Mutating a minibinder against an HPr family phosphocarrier protein

A phenylalanine, set beside a methionine on a short helix, is the most distinctive residue of this site on an HPr family phosphocarrier protein from a Planctomycetaceae bacterium. The binder is a helical miniprotein of 94 residues. All structures and binding effects here are computed predictions, not experimental findings.

Target: MSVSMGKSQTETRSVELCLEQGLHLRVCSLLVSIVTPFDGSVKISHQDRTADATSMFELLQLVALKGAVLEIEANGNDPTSVIDQIEEVLSGKREY

Starting binder: SEELSFEEIERRAERLLASPSLSPRQREMLRVIRAAARQAQAESDSPADREIAREFLQAFVLKVAGNRDEALRSLRRLKRRHPDFHVREEEIRQ

Modelled complex:
Amino acid sequence: MSVSMGKSQTETRSVELCLEQGLHLRVCSLLVSIVTPFDGSVKISHQDRTADATSMFELLQLVALKGAVLEIEANGNDPTSVIDQIEEVLSGKREY
Amino acid sequence: SEELSFEEIERRAERLLASPSLSPRQREMLRVIRAAARQAQAESDSPADREIAREFLQAFVLKVAGNRDEALRSLRRLKRRHPDFHVREEEIRQ
Repeated sequence: MSVSMGKSQTETRSVELCLEQGLHLRVCSLLVSIVTPFDGSVKISHQDRTADATSMFELLQLVALKGAVLEIEANGNDPTSVIDQIEEVLSGKREY
Repeated sequence: SEELSFEEIERRAERLLASPSLSPRQREMLRVIRAAARQAQAESDSPADREIAREFLQAFVLKVAGNRDEALRSLRRLKRRHPDFHVREEEIRQ
């Protein structure tokens, strides 16, 4: 592994939403808190809708229910780490 | 500041949706607000989660109604009462 100064990396991952209430307000707030300090950008997509993961309303407009498959795209420094945290939330492995 | 019930939030969203002059963005926001109010009223498991949802949705229906100062006060009250709840004030200011 080499360190590349100034390099942005893009990673995508498909994650199934396992939460009984779906992508509701409290979960969206937690996602915003995870993504806000991330040095980069995160988009979450459901079907034809795409949300900036720092926006509560864009996340809510995804209208994602339990069982939805969400595509996460992170572009920035260490996108794997932020996607891992998002997956923990969506999979119900992180208490909120 | 007045505290709105979920029913009042829904009624305000419905009245605003009837306006012929809404932008597509405002219309989408109101649809999200209405749906989220219905879901929170039906499915919130705790008093804290219900309070968070009510205050958040109140702030945003007030924003769309043009009551930006009241919307900011509602959002700030929410953040003060529930510091673990993360929302950017910029969503109201913009």

Every mutation is in the binder. Each mutant is built on and compared with the incumbent, the best design so far.

1. What does tyrosine in place of Glu91, in helix 5, do? Prediction: binding is reduced. Glu91 hydrogen-bonds to the target's Ser55 and to the backbone of its Met56 and Phe57, whereas tyrosine only grazes the area. A carboxylate suits the free backbone amides at the start of a helix, and a bulky ring probably cannot substitute.

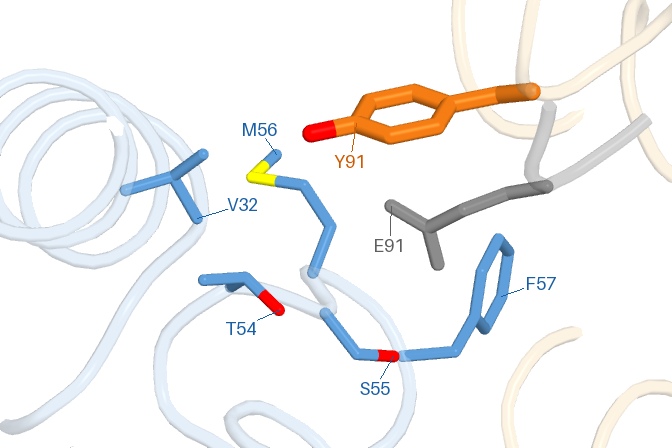
Tyrosine in place of Glu91 near target Ser55, Met56 and Phe57, with the old side chain gray, the new one orange and the target blue. Dashes in these pictures mark polar contacts in a single prediction; the text counts only contacts that most of the models share.

2. How does histidine in place of the loop residue Asp84 fare? Prediction: the effect is negative. Aspartate only brushes target Ser29, and histidine has no lasting contact. The binder shifts, and its Val32 loses target Phe57 and Gln61, although its Asp45 gains a salt bridge to target Arg26. The aspartate may help position the loop.

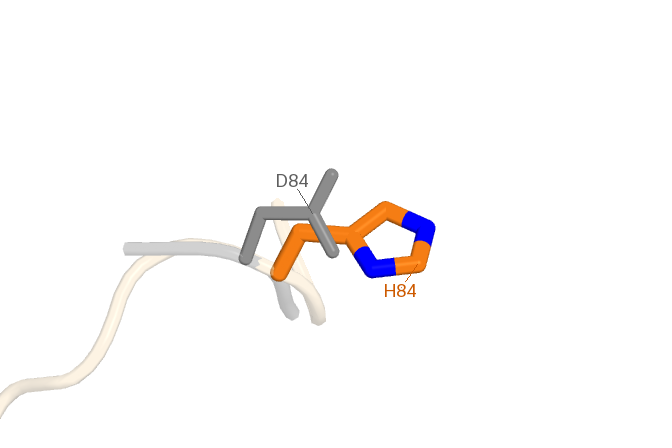
Histidine in place of Asp84, with the old binder overlaid on the new pose.

3. What follows from aspartate in place of Met29, lysine in place of Glu43 and tyrosine in place of Ala53? Prediction: affinity decreases. Met29 rests against target Phe57, which aspartate scarcely reaches. Lys43 loses a faint contact with target Gln21, while Tyr53 settles against target Leu25. A charge beside the aromatic ring is a plausible cost, though no mutation is isolated.

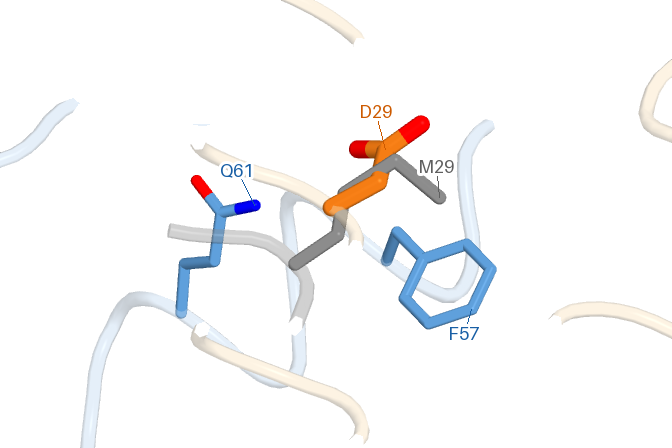
Aspartate in place of Met29, near target Phe57 and Gln61.

4. Does tryptophan in place of Ser74, in helix 4, matter? Prediction: binding is improved, and this mutant becomes the incumbent. Neither side chain makes steady contact with the target, so direct contacts do not explain the gain. In the new incumbent, binder Asp84 forms a salt bridge with target Arg26.

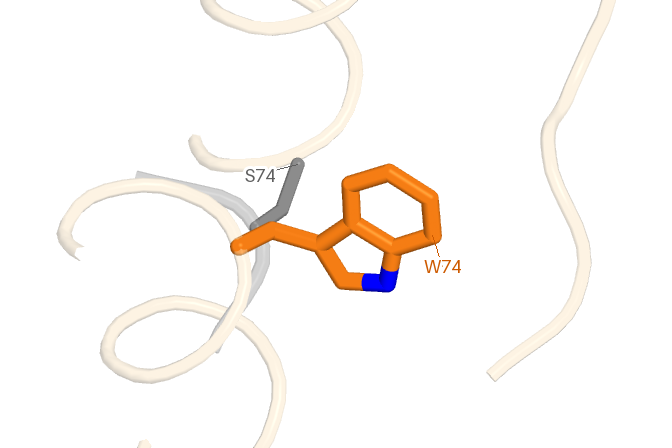
Tryptophan in place of Ser74, with no target residue close enough to draw.

5. How does the loop respond to glutamine in place of Asp84, tyrosine in place of Phe85 and histidine in place of Arg88? Prediction: the combination is unfavorable. Gln84 loses the salt bridge to target Arg26. Of the target residues Phe85 covers, Leu25, Ser29 and Met56, tyrosine keeps only Ser29. His88 lacks arginine's hydrogen bond to the target's Thr54 backbone. Any of these losses could contribute.

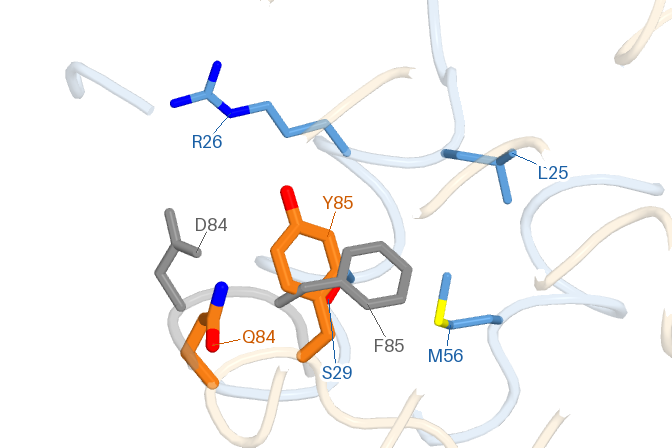
Tyrosine in place of Phe85 and glutamine in place of Asp84, near target Leu25, Arg26, Ser29 and Met56.

6. What comes of glutamine in place of Glu28, asparagine in place of Gln39 and threonine in place of Ile52? Prediction: together they weaken binding. Position 28 stays in light contact with target Gln61. Asn39 still hydrogen-bonds to target Gln21, but no longer through that residue's backbone. Thr52 loses isoleucine's slight contact with target Leu25 and Arg26, and binder Asp84 loses its salt bridge. The blame cannot be apportioned.

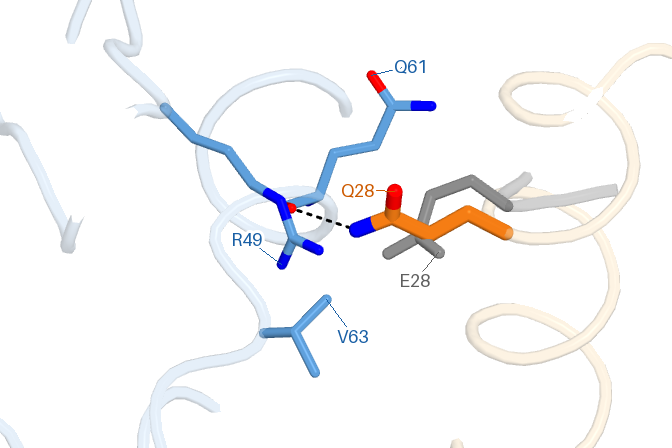
Glutamine in place of Glu28 near target Arg49, Gln61 and Val63, with the old binder overlaid on the new pose.

7. What about glutamate in place of Gln39, valine in place of Ala59 and lysine in place of Arg68? Prediction: affinity decreases sharply. Only position 39 contacts the target beforehand, and glutamate loses its hydrogen bond to the Gln21 backbone, perhaps because a carboxylate has no hydrogen to donate. Binder Val32, Asp84 and Arg88 also lose contacts, and the other two mutations may contribute through the fold.

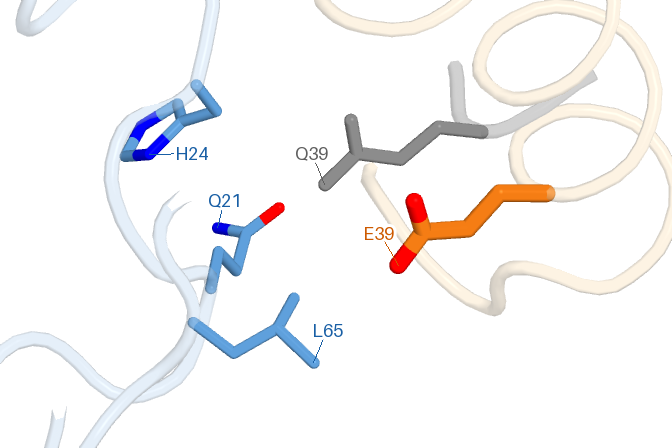
Glutamate in place of Gln39, near target Gln21, His24 and Leu65.

8. What does histidine in place of Gln39 do alone? Prediction: binding is essentially unchanged, and the incumbent stays. Histidine keeps the hydrogen bond to the target's Gln21 backbone. Like glutamine, it can act as a donor, which suggests that this ability matters more than the exact shape.

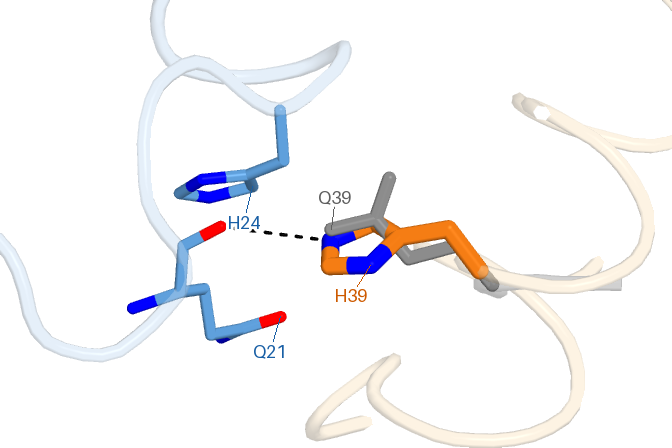
Histidine in place of Gln39, near target Gln21 and His24.

9. What is the effect of leucine in place of Phe6, in helix 1, with leucine in place of Glu55, in helix 3? Prediction: the effect is positive, and both are carried forward. Neither position holds a contact with the target before or after. Leucine favors helices and might steady the fold, but the interface offers no explanation.

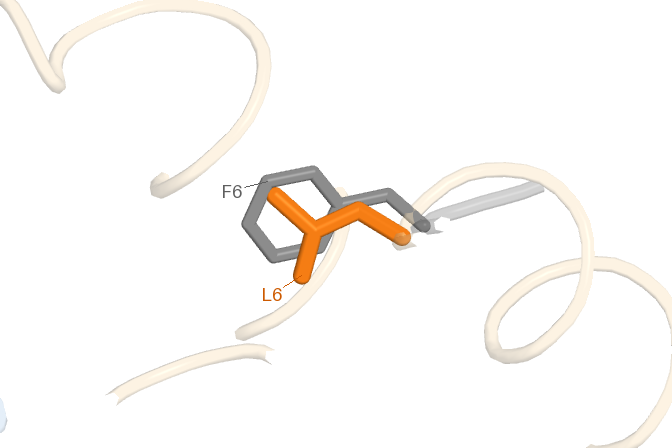
Leucine in place of Phe6, with no target residue within drawing range.

10. How does the binder take arginine in place of Phe56 and valine in place of Arg88? Prediction: binding is greatly reduced, and no reliable bound arrangement emerges. In the incumbent, Phe56 lies against target Leu25, Met56, Phe57 and Leu60, and Arg88 holds target Thr54. Burying a charge in that nonpolar patch is probably costly, though the loss of Arg88 may also count.

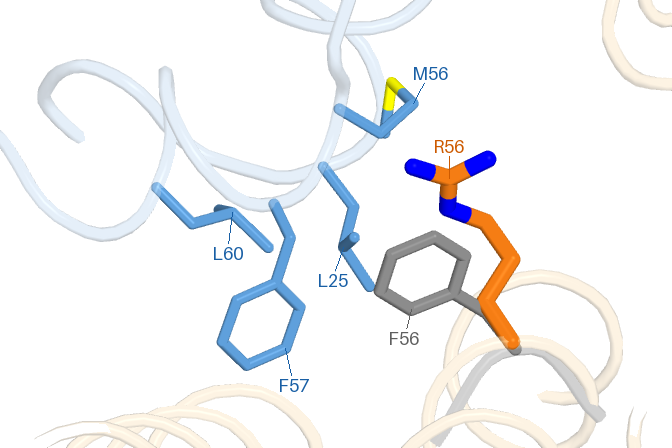
Arginine in place of Phe56, overlaid on the incumbent's pose near target Leu25, Met56, Phe57 and Leu60.

11. Does aspartate in place of Glu28, in helix 2, make a difference? Prediction: affinity stays about level, and the mutation is not kept. In this incumbent Glu28 forms a salt bridge with target Arg49, while the shorter aspartate merely skims target Gln61. The bridge appears to be worth little, as is common for solvent-exposed ion pairs.

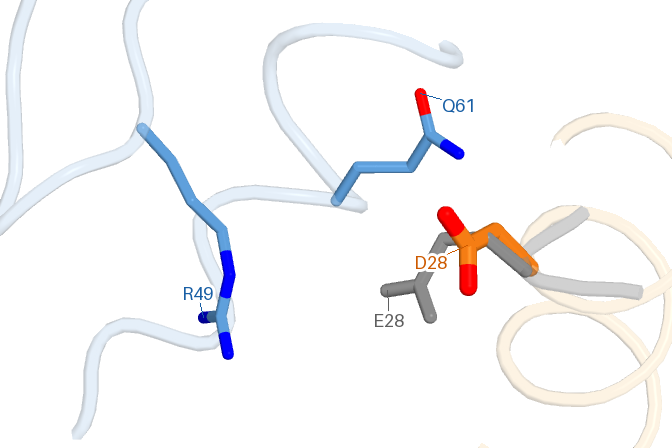
Aspartate in place of Glu28, near target Arg49 and Gln61.

12. What results from leucine in place of Ile33 and tyrosine in place of Phe60? Prediction: the pair is unfavorable. Both original residues lean on target Phe57. Tyr60 still does, but Leu33 does not, and binder Val32 loses the ring too. Binder Lys63 and Glu91 gain contact with it. The rearranged packing may fit less well, but neither mutation can be singled out.

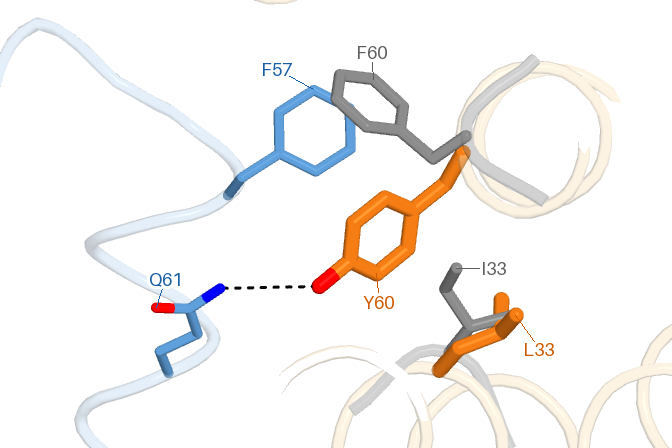
Tyrosine in place of Phe60 and leucine in place of Ile33, near target Phe57 and Gln61.

13. What happens with aspartate in place of Glu91? Prediction: it weakens binding. Aspartate keeps the hydrogen bond to the target's Met56 backbone but loses those to Ser55 and the Phe57 backbone, along with the packing. Since the charge is the same, glutamate's extra reach seems to matter.

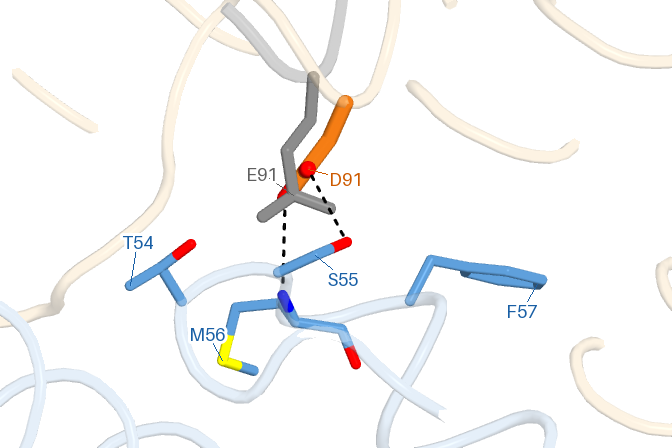
Aspartate in place of Glu91, near target Thr54, Ser55, Met56 and Phe57.

14. What do glycine in place of Val87, glutamine in place of Arg88 and methionine in place of Glu91 do? Prediction: the effect is strongly negative. Gly87 hardly meets target Met56, Gln88 lets go of target Thr54, and Met91 trades glutamate's hydrogen bonds for nonpolar contact with target Phe57. The binder shifts, and its Val32 and Ile33 lose that ring. Mutants 1 and 13 suggest that losing Glu91 accounts for part of the drop.

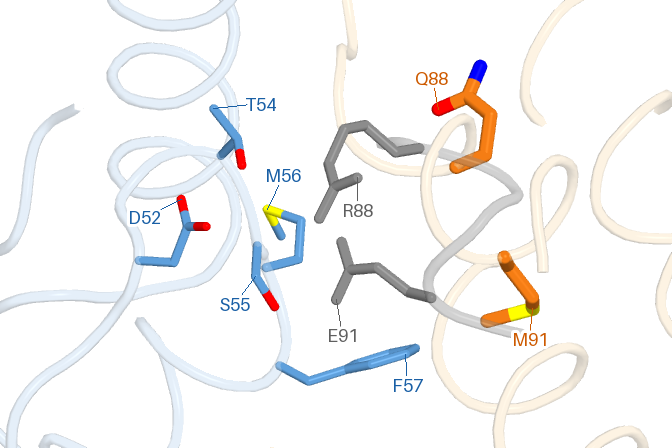
Methionine in place of Glu91 and glutamine in place of Arg88, near target Thr54, Ser55, Met56 and Phe57.

15. How do leucine in place of Ile9, alanine in place of Ile33 and arginine in place of Ala35 fare? Prediction: affinity increases, and all three enter the incumbent. Position 9 stays off the target, Ala33 gives up isoleucine's contact with target Phe57, and Arg35 lightly touches target Val63. These contacts do not explain the gain, but they suggest that a large side chain at position 33 is dispensable.

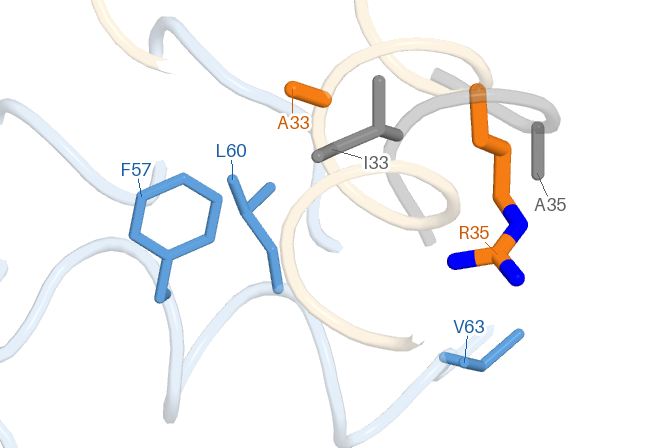
Alanine in place of Ile33 and arginine in place of Ala35, near target Phe57, Leu60 and Val63.

16. What follows from asparagine in place of Glu43, asparagine in place of Ile52 and leucine in place of Ala53? Prediction: binding is much reduced. Asn43 and Asn52 lose faint contacts with target Gln21 and Arg26, respectively, and the salt bridge from binder Asp84 disappears. Leu53 gains packing against target Leu25, like tyrosine in mutant 3, again without a net benefit. Asparagine is a poor helix former, which may add to the loss.

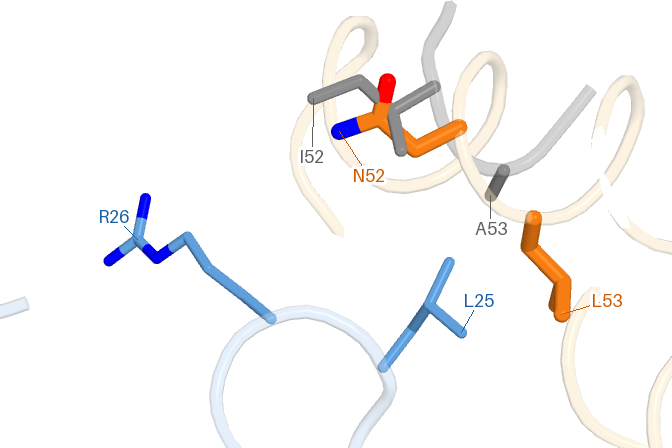
Asparagine in place of Ile52 and leucine in place of Ala53, near target Leu25 and Arg26.

17. What about tryptophan in place of Phe56, leucine in place of Phe85 and glycine in place of Arg88? Prediction: the set is highly unfavorable. Trp56 retains target Leu25, Met56 and Leu60. Leu85, however, loses target Leu25 and Met56, and Gly88 loses target Thr54. Binder Asp84 and Val87 lose their partners too, so the damage seems to lie mainly in the loop.

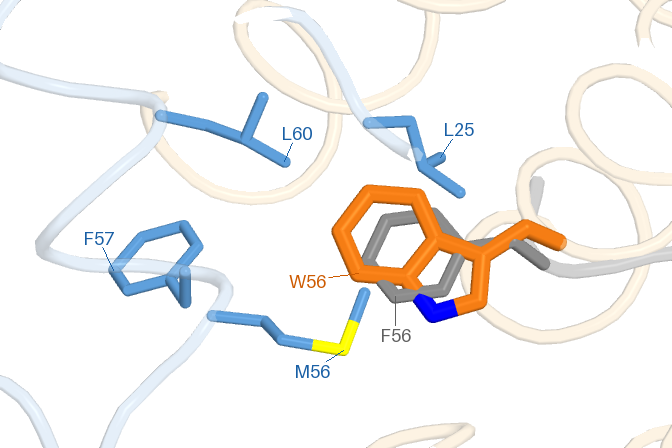
Tryptophan in place of Phe56, near target Leu25, Met56, Phe57 and Leu60.

18. Does arginine in place of Glu43 change anything? Prediction: binding is about the same, so the incumbent stands. Arginine lies more fully against target Gln21 than glutamate does. This edge position appears indifferent to charge, which suggests that the losses in mutants 3 and 16 arise mostly from their other mutations.

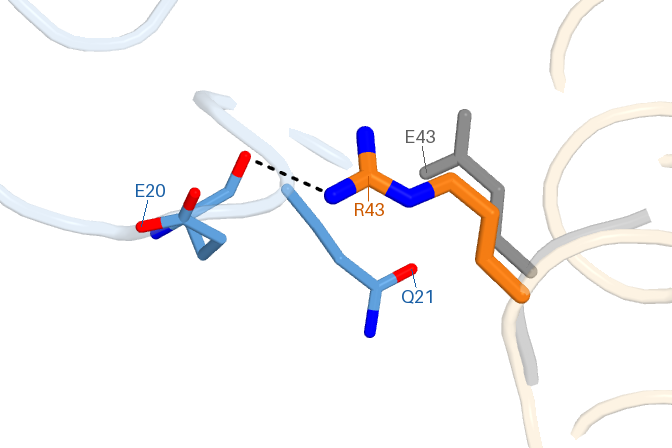
Arginine in place of Glu43, near target Glu20 and Gln21.

19. What is the result of leucine in place of Ala33 and lysine in place of Arg88? Prediction: affinity decreases. Lysine preserves the hydrogen bond and packing with target Thr54. Leu33 grazes target Phe57 and Leu60, while binder Val32 loses the former and binder Phe56 the latter. Val32 also slips in mutant 12, so leucine may disturb its neighbors, though it is never tested alone.

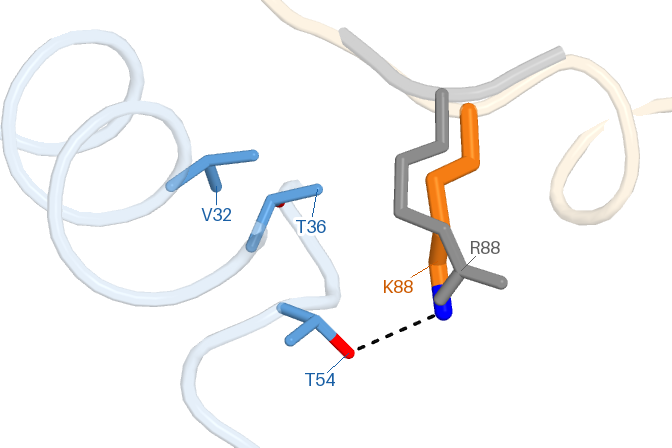
Lysine in place of Arg88, near target Val32, Thr36 and Thr54.

The best design overall is mutant 15, which also carries the mutations of mutants 4 and 9. Its predicted binding is greatly improved over the start, and its interface is modelled with confidence.

Final binder: SEELSLEELERRAERLLASPSLSPRQREMLRVARRAARQAQAESDSPADREIARLFLQAFVLKVAGNRDEALRWLRRLKRRHPDFHVREEEIRQ

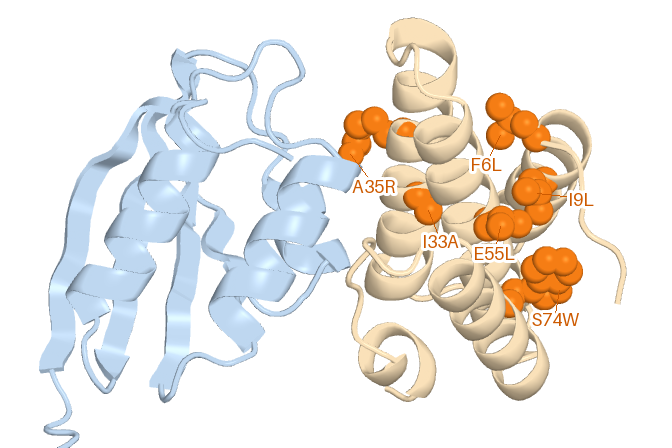
The final complex, with the target pale blue, the binder pale orange and side chains that differ from the start as orange spheres.

For this target, the predictions favor nonpolar cover over Leu25, Met56, Phe57 and Leu60. The binder supplies it with Met29, Val32 and Ala36 in helix 2, an aromatic ring at position 56, and Phe85 and Val87 in the loop. Around this patch they favor glutamate at binder position 91 for target Ser55 and the adjoining backbone, aspartate at 84 near target Arg26, and a donor such as glutamine or histidine at 39 for the target's Gln21 backbone. Binder Asp49 also pairs with target Arg26, and binder His86 meets target Ser29 and Ser33, though neither is varied. Arginine at 88, facing target Thr54, is worth keeping, although it is only ever replaced alongside other residues.

The predictions argue against shortening Glu91 or removing its charge and, less directly, against charges at binder positions 29 and 56, leucine at 33, and smaller side chains at 85, 87 and 88. Binder positions 28 and 43 tolerate the single mutations tried. The predicted gains come from mutants that add almost no contact at the mutated positions, so they favor keeping the anchors intact while varying the helices that support them.